# Fitting a nanobody to the charged helices of a DUF1476 protein

How can a binder grip a surface that is both greasy and highly charged? The target, a DUF1476 domain-containing protein from Planctomycetota, offers a mostly helical site where phenylalanine, methionine and isoleucine lie among arginines, lysines and acids. A binder must cover the nonpolar groups without burying unpartnered charges.

Target sequence: MSESGFERREEGFEAKFQAEGDQKFRLEMRRDKLFAQWVSGQLELSGEDAEDYAKTVIRADLQEPGDQDVIAKVQADLAAKGIEISAAELQEELDLCAEDAAAENG

Starting nanobody: QVKLQESGGGLVQPGGSLRLSCASSVPITSIDIMGWYRQAPGKQRELVAGINIVGKTNYADSVKGRFTISRDDAKNTVFLQMNSLTTEDTAVYYCNAFLMLERRTVDYWGQGTQVTVSS

Predicted complex (target, then binder):
Amino acid sequence: MSESGFERREEGFEAKFQAEGDQKFRLEMRRDKLFAQWVSGQLELSGEDAEDYAKTVIRADLQEPGDQDVIAKVQADLAAKGIEISAAELQEELDLCAEDAAAENG
Amino acid sequence: QVKLQESGGGLVQPGGSLRLSCASSVPITSIDIMGWYRQAPGKQRELVAGINIVGKTNYADSVKGRFTISRDDAKNTVFLQMNSLTTEDTAVYYCNAFLMLERRTVDYWGQGTQVTVSS
Repeated sequence: MSESGFERREEGFEAKFQAEGDQKFRLEMRRDKLFAQWVSGQLELSGEDAEDYAKTVIRADLQEPGDQDVIAKVQADLAAKGIEISAAELQEELDLCAEDAAAENG
Repeated sequence: QVKLQESGGGLVQPGGSLRLSCASSVPITSIDIMGWYRQAPGKQRELVAGINIVGKTNYADSVKGRFTISRDDAKNTVFLQMNSLTTEDTAVYYCNAFLMLERRTVDYWGQGTQVTVSS
């Protein structure tokens, strides 16, 4: 039996279960976690230090503006360690993390 | 692997309050998002509230201002305080644990607890 045929018999009901806000909340958390893991690697953090750093990145995203606050924070953190990565390059990595988050859920 | 046990459901009059609890078999600090969902007869399961590891919350519009999700990491427990209940809140309420593993995501569900709002 084809997977594609039977998966969609509940399409109307699943749209409400997958309400836009719930999905957005989950995807943003995963994107931020992936991005923070990448930055932690650049900062040579591991274990508990990397976990603590990831929380700071996730908290920066709570400020509600788009991605600029997260990018600025991360750029400053990297610069404090002598690592120069442009805002544009950081935005590209964040976008890749968003794609990875969406692909892993879908 | 993650076991979730809900409690605190029951029968309550309109305008009343209930507090649901969800105990986790693992530290909730290891779970990315804890959530409450509900399913009324003949309806789809819907999000009620979620809370992540830094305390950011998300609420369904229908419960904003009336329900509060909170977490107690020391007790490995998540709570849902439900105030100003109406008959439209009648449902089975499910606790959910959402984990982001290396290359996949997984949801764990409790067995549910019935909340009935009736005169």

All structures and binding outcomes here come from computation, not experiment. Residues are numbered sequentially along each chain, with no antibody numbering scheme. Each step edits the best binder so far, called the reference, usually in its binding loops, CDR1 to CDR3.

## Step 1: N96R, L101P, R103K

Is this CDR3 variant worse at binding than the reference?

Prediction: No, it is about equivalent, so the reference stays. Position 96 trades a hydrogen bond to target R26 for a salt bridge with target D22. Binder Y37 and D107 also lose their bonds to that arginine, while the backbone at binder 100 and 101 gains hydrogen bonds to target R30. Gains and losses may cancel.

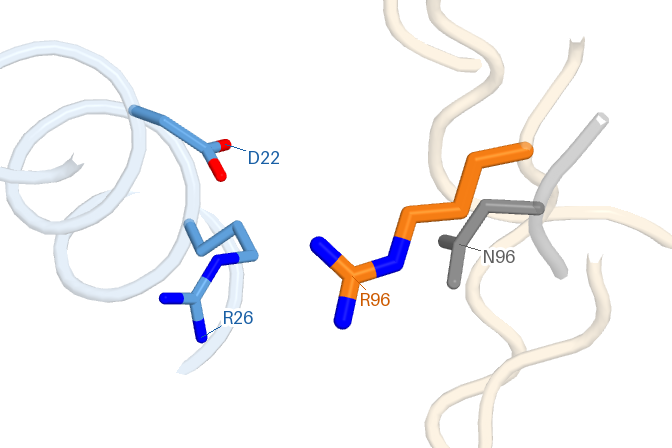
N96R near target D22 and R26, with the old side chain gray, the new one orange and target residues blue. In every panel, a dashed line is a polar contact in that particular model; some don't hold up in repeat predictions, and the text doesn't count them.

## Step 2: I33L, K56L, D107N

Should you prioritize these edits, one in each loop?

Prediction: No, expected binding falls sharply, and no reliable pose emerges. In the reference, I33 rests on target F25, R26 and M29, K56 lies against target F25 and L62, and D107 pairs with target R26. Altered shape or lost charge could be responsible.

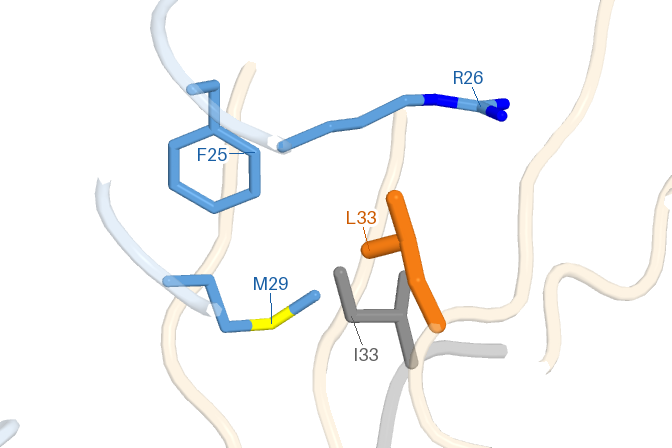
I33L with target F25, R26 and M29.

## Step 3: N52D, I53E, T57S

Do these CDR2 edits improve binding?

Prediction: No, they make it far worse, and the model cannot place the binder with confidence. Originally N52 sits on target F25 and M29, I53 meets target M29 and K55, and T57 grazes target F25. Two adjacent acids may be too much for this greasy patch.

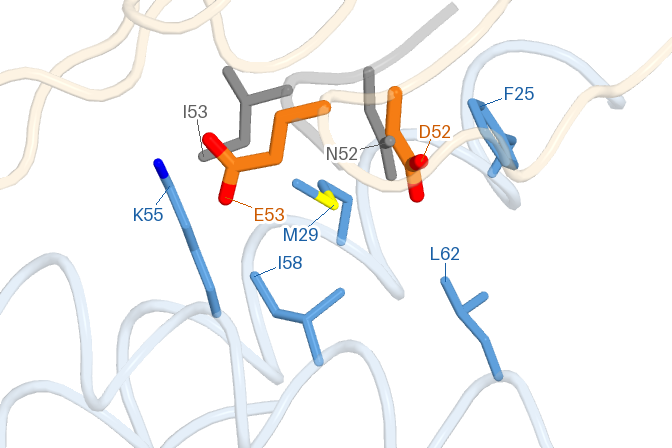
N52D and I53E with target F25, M29, K55, I58 and L62.

## Step 4: N52V, N96D, D107E

What does this trio do to binding?

Prediction: It severely impairs binding, leaving the pose uncertain. Valine removes a polar group beside target F25 and M29. The CDR3 edits alter two partners of target R26, the hydrogen-bonding N96 and the salt-bridging D107. Acids can pair with arginine, but geometry may matter as much as charge.

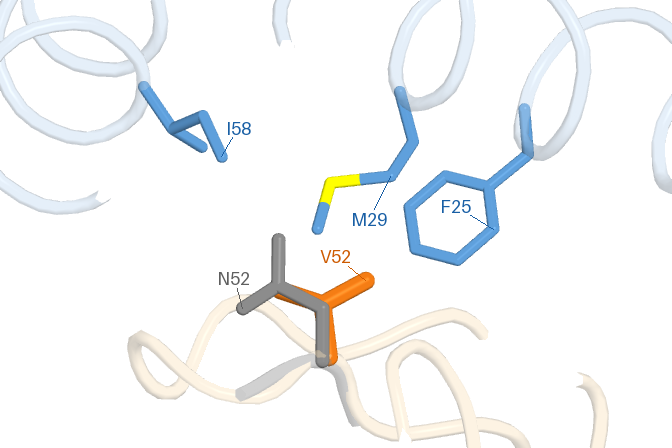
N52V with target F25, M29 and I58.

## Step 5: N52F, L101G

Is the N52F, L101G variant a worse binder than the reference?

Prediction: Yes, much worse, with no dependable pose. L101 only brushes target R30, whereas N52 lies against target F25 and M29. A phenyl ring may not fit there, although glycine could also loosen CDR3.

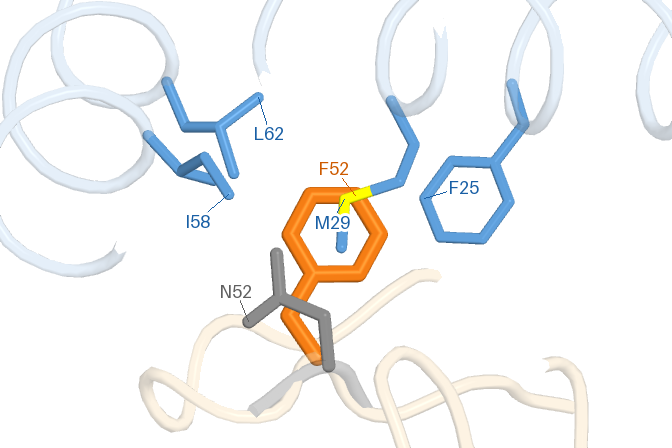
N52F with target F25, M29, I58 and L62.

## Step 6: V54I, L101V

Does this pair deserve priority?

Prediction: Not particularly; expected binding is about unchanged, and the reference stays. In CDR2, V54 touches target K55, I58, R59 and L62, while isoleucine keeps only the last two. Binder K56 loses target L62, and V101 makes no lasting contact. Similar branched, nonpolar side chains appear tolerated.

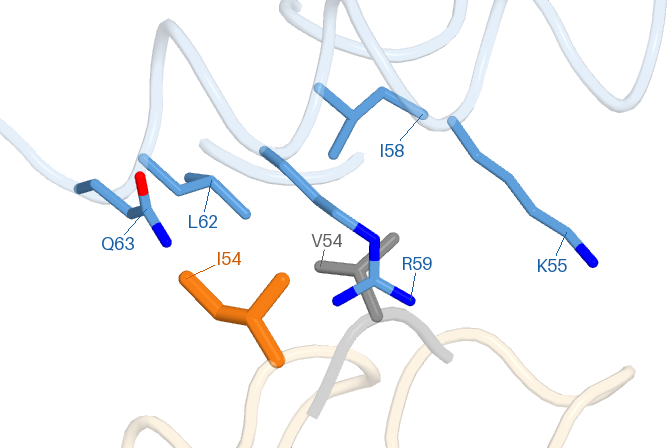
V54I with target K55, I58, R59, L62 and Q63.

## Step 7: D32G, G50A, N96R

Do these edits improve binding?

Prediction: No, they make it far worse, and no convincing pose is found. Glycine removes CDR1's D32 side chain, which leans on target M29 and pairs with target K33. Alanine adds bulk near target F25. Since N96R is tolerated in step 1, suspicion falls on the other two edits.

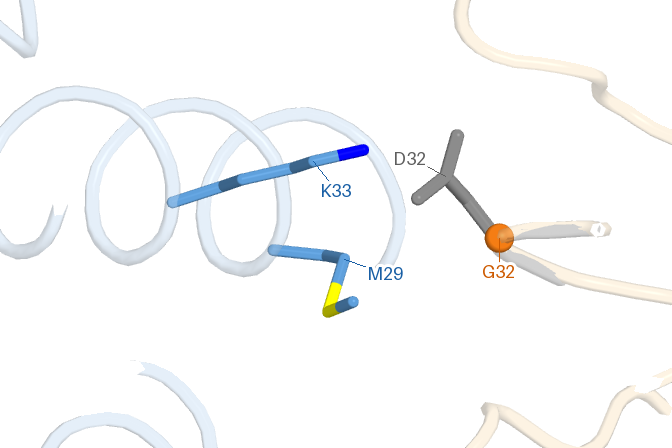
D32G, laid onto the earlier design's pose, with target M29 and K33.

## Step 8: N52W, D107S

How do these two edits affect binding?

Prediction: They impair it greatly, and the binder's placement is unresolved. Tryptophan may crowd target F25 and M29, where N52 sits, and serine cannot reproduce the salt bridge from D107 to target R26. Either could account for the drop.

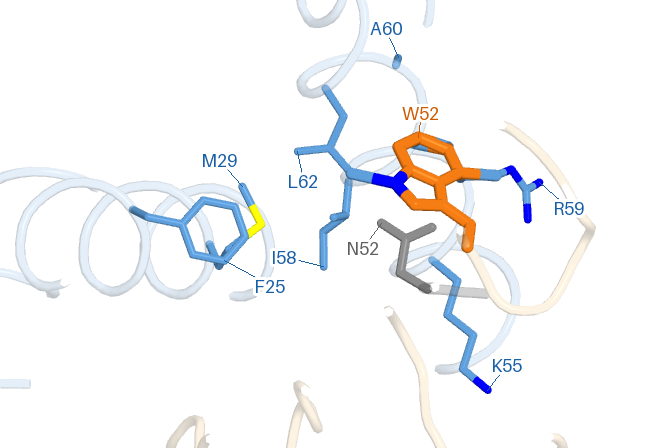
N52W with target F25, M29, K55, I58, R59, A60 and L62.

## Step 9: V54Y, R103N

Is this variant worse at binding than the reference?

Prediction: Yes, it is worse. Y54 reaches target M29 but gives up target L62, and neighboring binder I53 loses its hold on target M29. Position 103 has no stable contact before or after, which suggests that the large ring disturbs CDR2 packing.

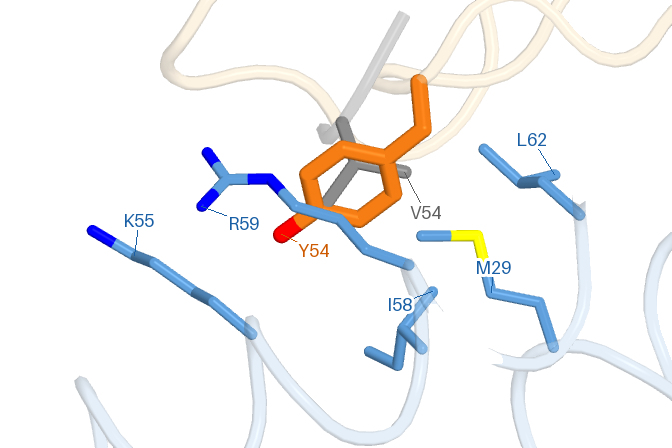
V54Y with target M29, K55, I58, R59 and L62.

## Step 10: F98L, R104Y

Should you prioritize this CDR3 pair?

Prediction: There is no particular reason to; expected binding is similar, and the reference stays. Leucine lies against target R26 as phenylalanine does, so an aromatic ring seems unnecessary at 98. Position 104 goes from no lasting contact to grazing target R30.

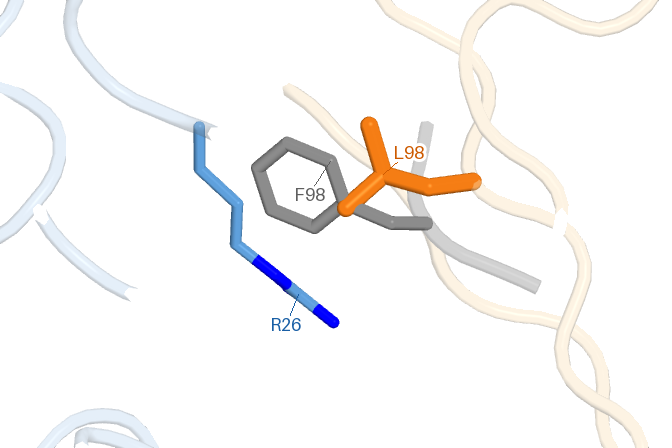
F98L with target R26.

## Step 11: I53V, M100A, L101D

Do these edits improve binding?

Prediction: Yes, and all three enter the reference. In CDR3, M100 lies across target M29, R30 and K33; alanine keeps the R30 contact and adds a backbone hydrogen bond to target K33. Position 101 advances from brushing target R30 to bonding it through the backbone. In CDR2, V53 touches target M29 and K55 more lightly than isoleucine. CDR3 may settle closer, with its new acid suiting the basic surface, but no edit is isolated.

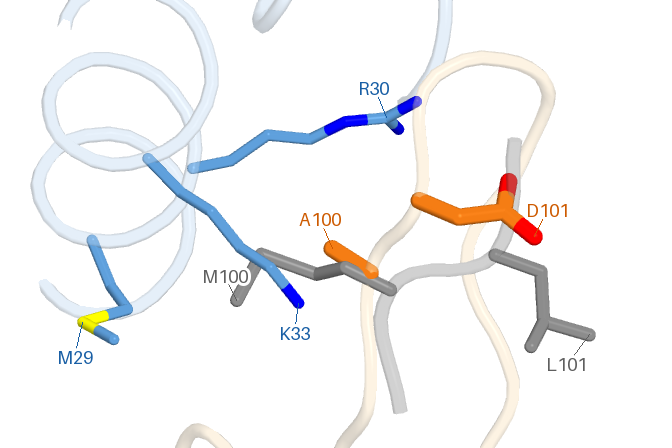
M100A and L101D with target M29, R30 and K33.

## Step 12: I51Y, A100Y

What do two tyrosines do to binding?

Prediction: They leave it about unchanged and are not kept. Y100 retains the backbone bond to target K33 and spreads over target R30, K33 and L34. Binder R103 gains a salt bridge with target D100, binder T105 loses target R30, and position 51 in CDR2 still only skims target F25. More contact need not mean better predicted binding.

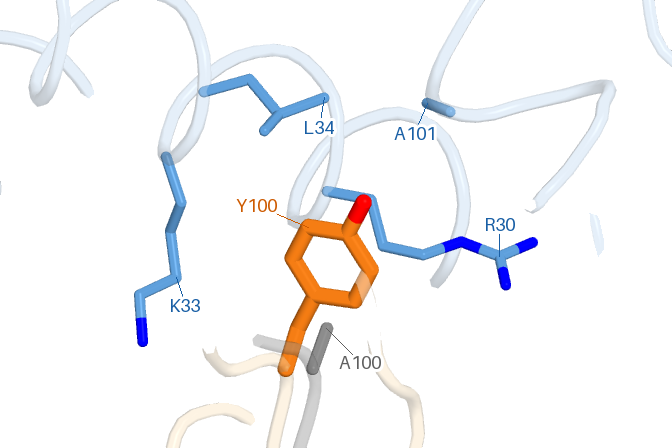
A100Y with target R30, K33, L34 and A101.

## Step 13: I33M, V54T

Is this variant a worse binder than the reference?

Prediction: Yes, far worse. M33 keeps target F25 and R26 but loses target M29. T54 keeps target I58 and R59 but loses target L62. Threonine resembles valine in shape yet brings a hydroxyl into a greasy spot, so both edits plausibly weaken nonpolar packing.

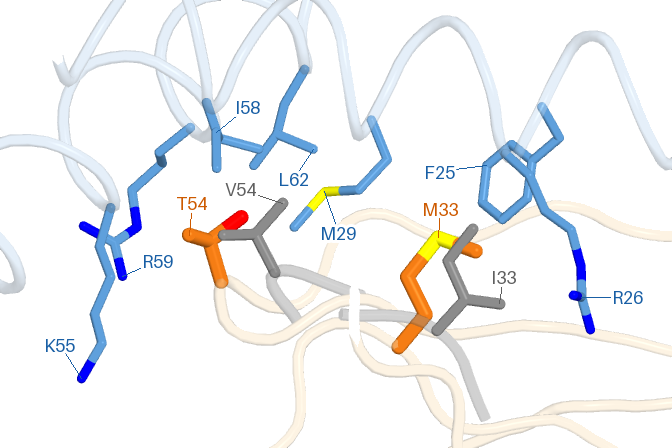
V54T and I33M with target F25, R26, M29, K55, I58, R59 and L62.

## Step 14: G50V, T57V

Should two valines in CDR2 get priority?

Prediction: No, expected binding falls. V50 presses on target F25, which glycine scarcely reaches, while position 57 remains marginal to that ring. The contacts show no loss to explain this, though glycine may provide room that the fit requires.

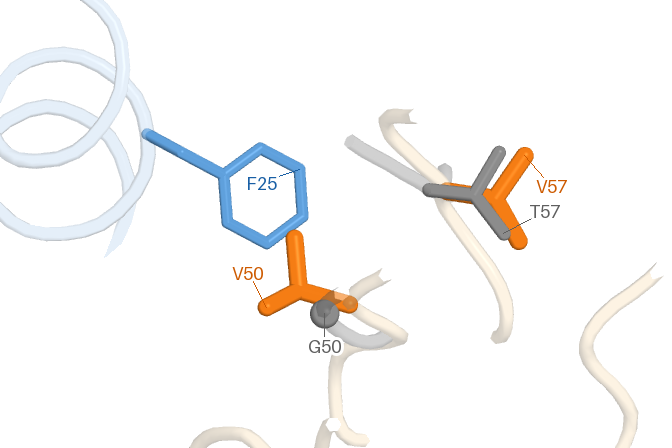
G50V and T57V with target F25.

## Step 15: D32Q, V54Q, N96D

Does this combination improve binding?

Prediction: No, it makes binding much worse and yields no trustworthy pose. Q32 lacks the charge that pairs with target K33, Q54 is polar where valine meets target I58, R59 and L62, and D96 alters a hydrogen-bond partner of target R26. Any of these could contribute.

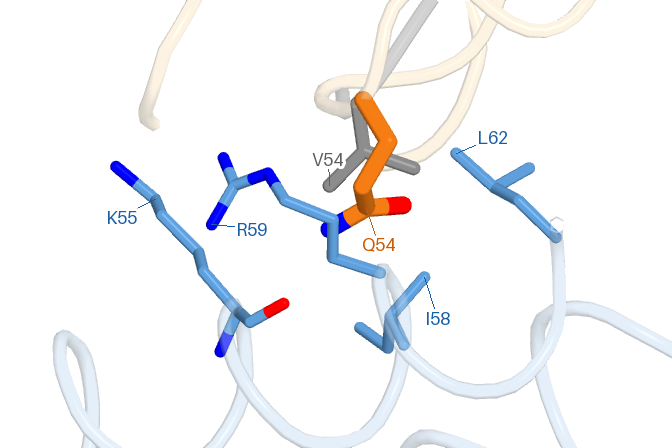
V54Q, laid onto the earlier design's pose, with target K55, I58, R59 and L62.

## Step 16: R103Y, R104G

What does replacing these CDR3 arginines do to binding?

Prediction: It enhances binding, and both edits join the reference. Each arginine only grazes target R30, with binder R104 also brushing target E104. Now Y103 forms a backbone-to-backbone hydrogen bond with the target's terminal G106, and G104 lightly touches target R30 and G106. Shedding positive charge near target R30 may also ease repulsion.

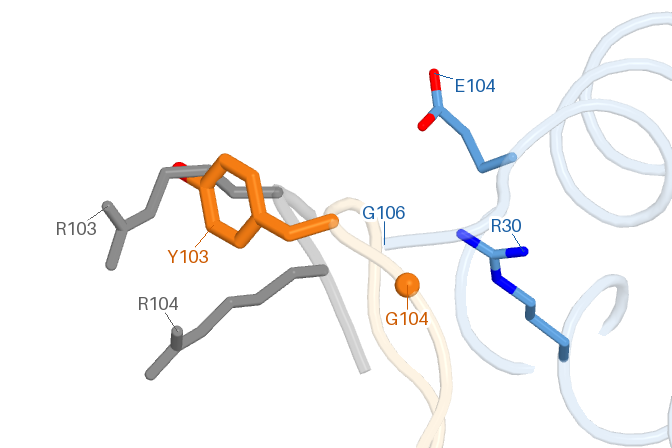
R103Y and R104G with target R30, E104 and G106.

## Step 17: S30T, N52D

Is this variant worse at binding than the reference?

Prediction: No, it is better and becomes the reference. Position 30 in CDR1 stays clear of the target, and D52 sits on target F25 and M29 as asparagine does. The change shows at binder K56, which leaves target E28 and L62, hydrogen-bonds to the backbone of target I58 and D61, and rests on target Q63. Binder V54 also loses target L62. Aspartate may help orient the lysine, and the drop in step 3 now looks more attributable to its companion edits or the earlier background.

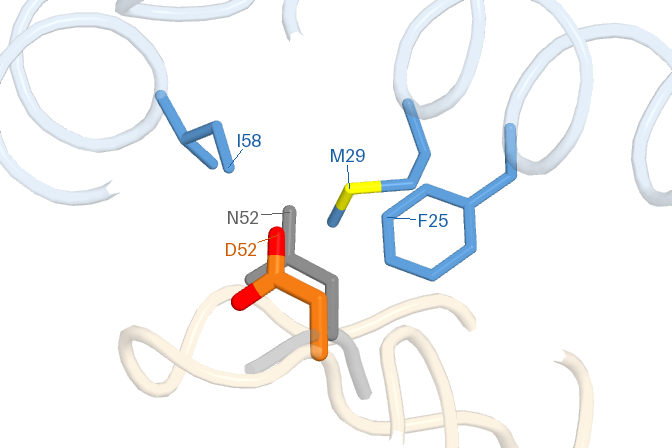
N52D with target F25, M29 and I58.

## Step 18: D52N, V53D, Y103R

Should you prioritize two reversions combined with V53D?

Prediction: No, expected binding falls steeply. N52 now only skims target F25 and M29, D53 loses valine's light touch on target M29 and K55, and R103 loses tyrosine's faint contact with target R30 and N105. Binder K56 gives up target Q63 and its bond to target I58, returning to target L62. As in step 3, an acid at 53 accompanies a large drop, though the reversions may share the blame.

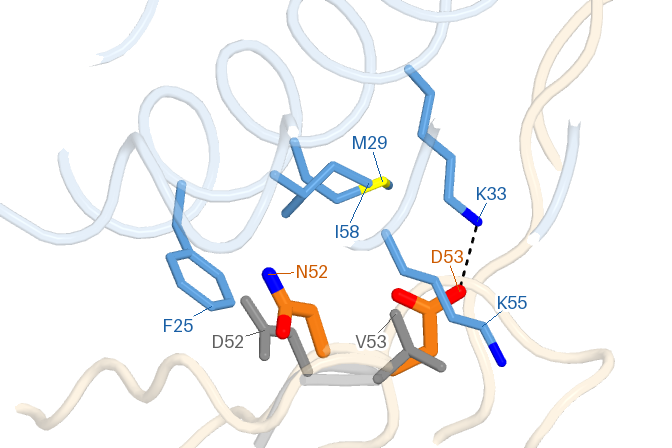
D52N and V53D with target F25, M29, K33, K55 and I58.

## Step 19: N58L, D101Y

Do these edits improve binding?

Prediction: No, they make it worse, so the reference stays. L58 in CDR2 contacts target F25 just as asparagine does. Y101 merely brushes target R30, losing the backbone hydrogen bond along with the negative charge, which seems the likelier cause.

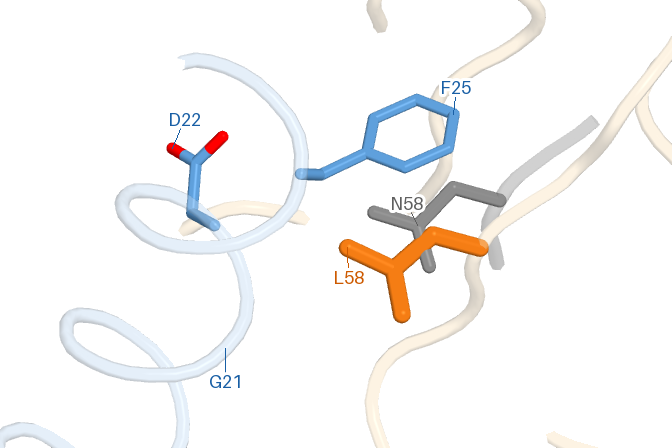
N58L with target G21, D22 and F25.

## The resulting design

The best design overall comes from step 17 and carries S30T, N52D, I53V, M100A, L101D, R103Y and R104G. Its predicted binding is far better than the starting nanobody's, and its interface is modelled with confidence.

Final sequence: QVKLQESGGGLVQPGGSLRLSCASSVPITTIDIMGWYRQAPGKQRELVAGIDVVGKTNYADSVKGRFTISRDDAKNTVFLQMNSLTTEDTAVYYCNAFLADEYGTVDYWGQGTQVTVSS

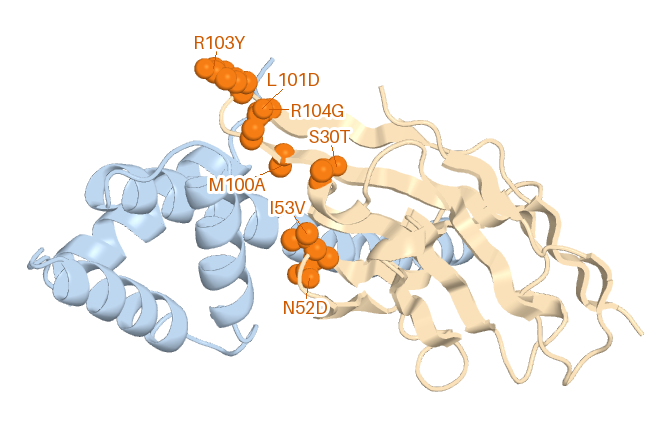
The final complex, with the target pale blue, the binder pale orange and side chains that differ from the start as orange spheres.

## What this target wants

The predictions favor compact side chains over target F25, M29 and I58: isoleucine at binder 33, glycine at 50, aspartate at 52, asparagine at 58, and valine or isoleucine at 54. Beside them, binder K56 bonds to the target backbone.

Around that core, they favor partners for the target's charges. Binder D32 pairs with target K33. Target R26 is held by binder Y37, N96 and D107, with F98 alongside, where leucine also appears to serve. Framework Y37 and L47 cover target D22. In CDR3, A100 and D101 offer backbone bonds to target K33 and R30, T105 rests on target R30, E102 bonds to target Q37, and uncharged residues are preferred over the arginine pair at 103 and 104.

The predictions discourage branched or aromatic residues at binder 52, acids at 53 or 96, polar or bulky residues at 54, and replacing D32, I33, G50 or D107. Because every step combines edits, each of these preferences remains an inference.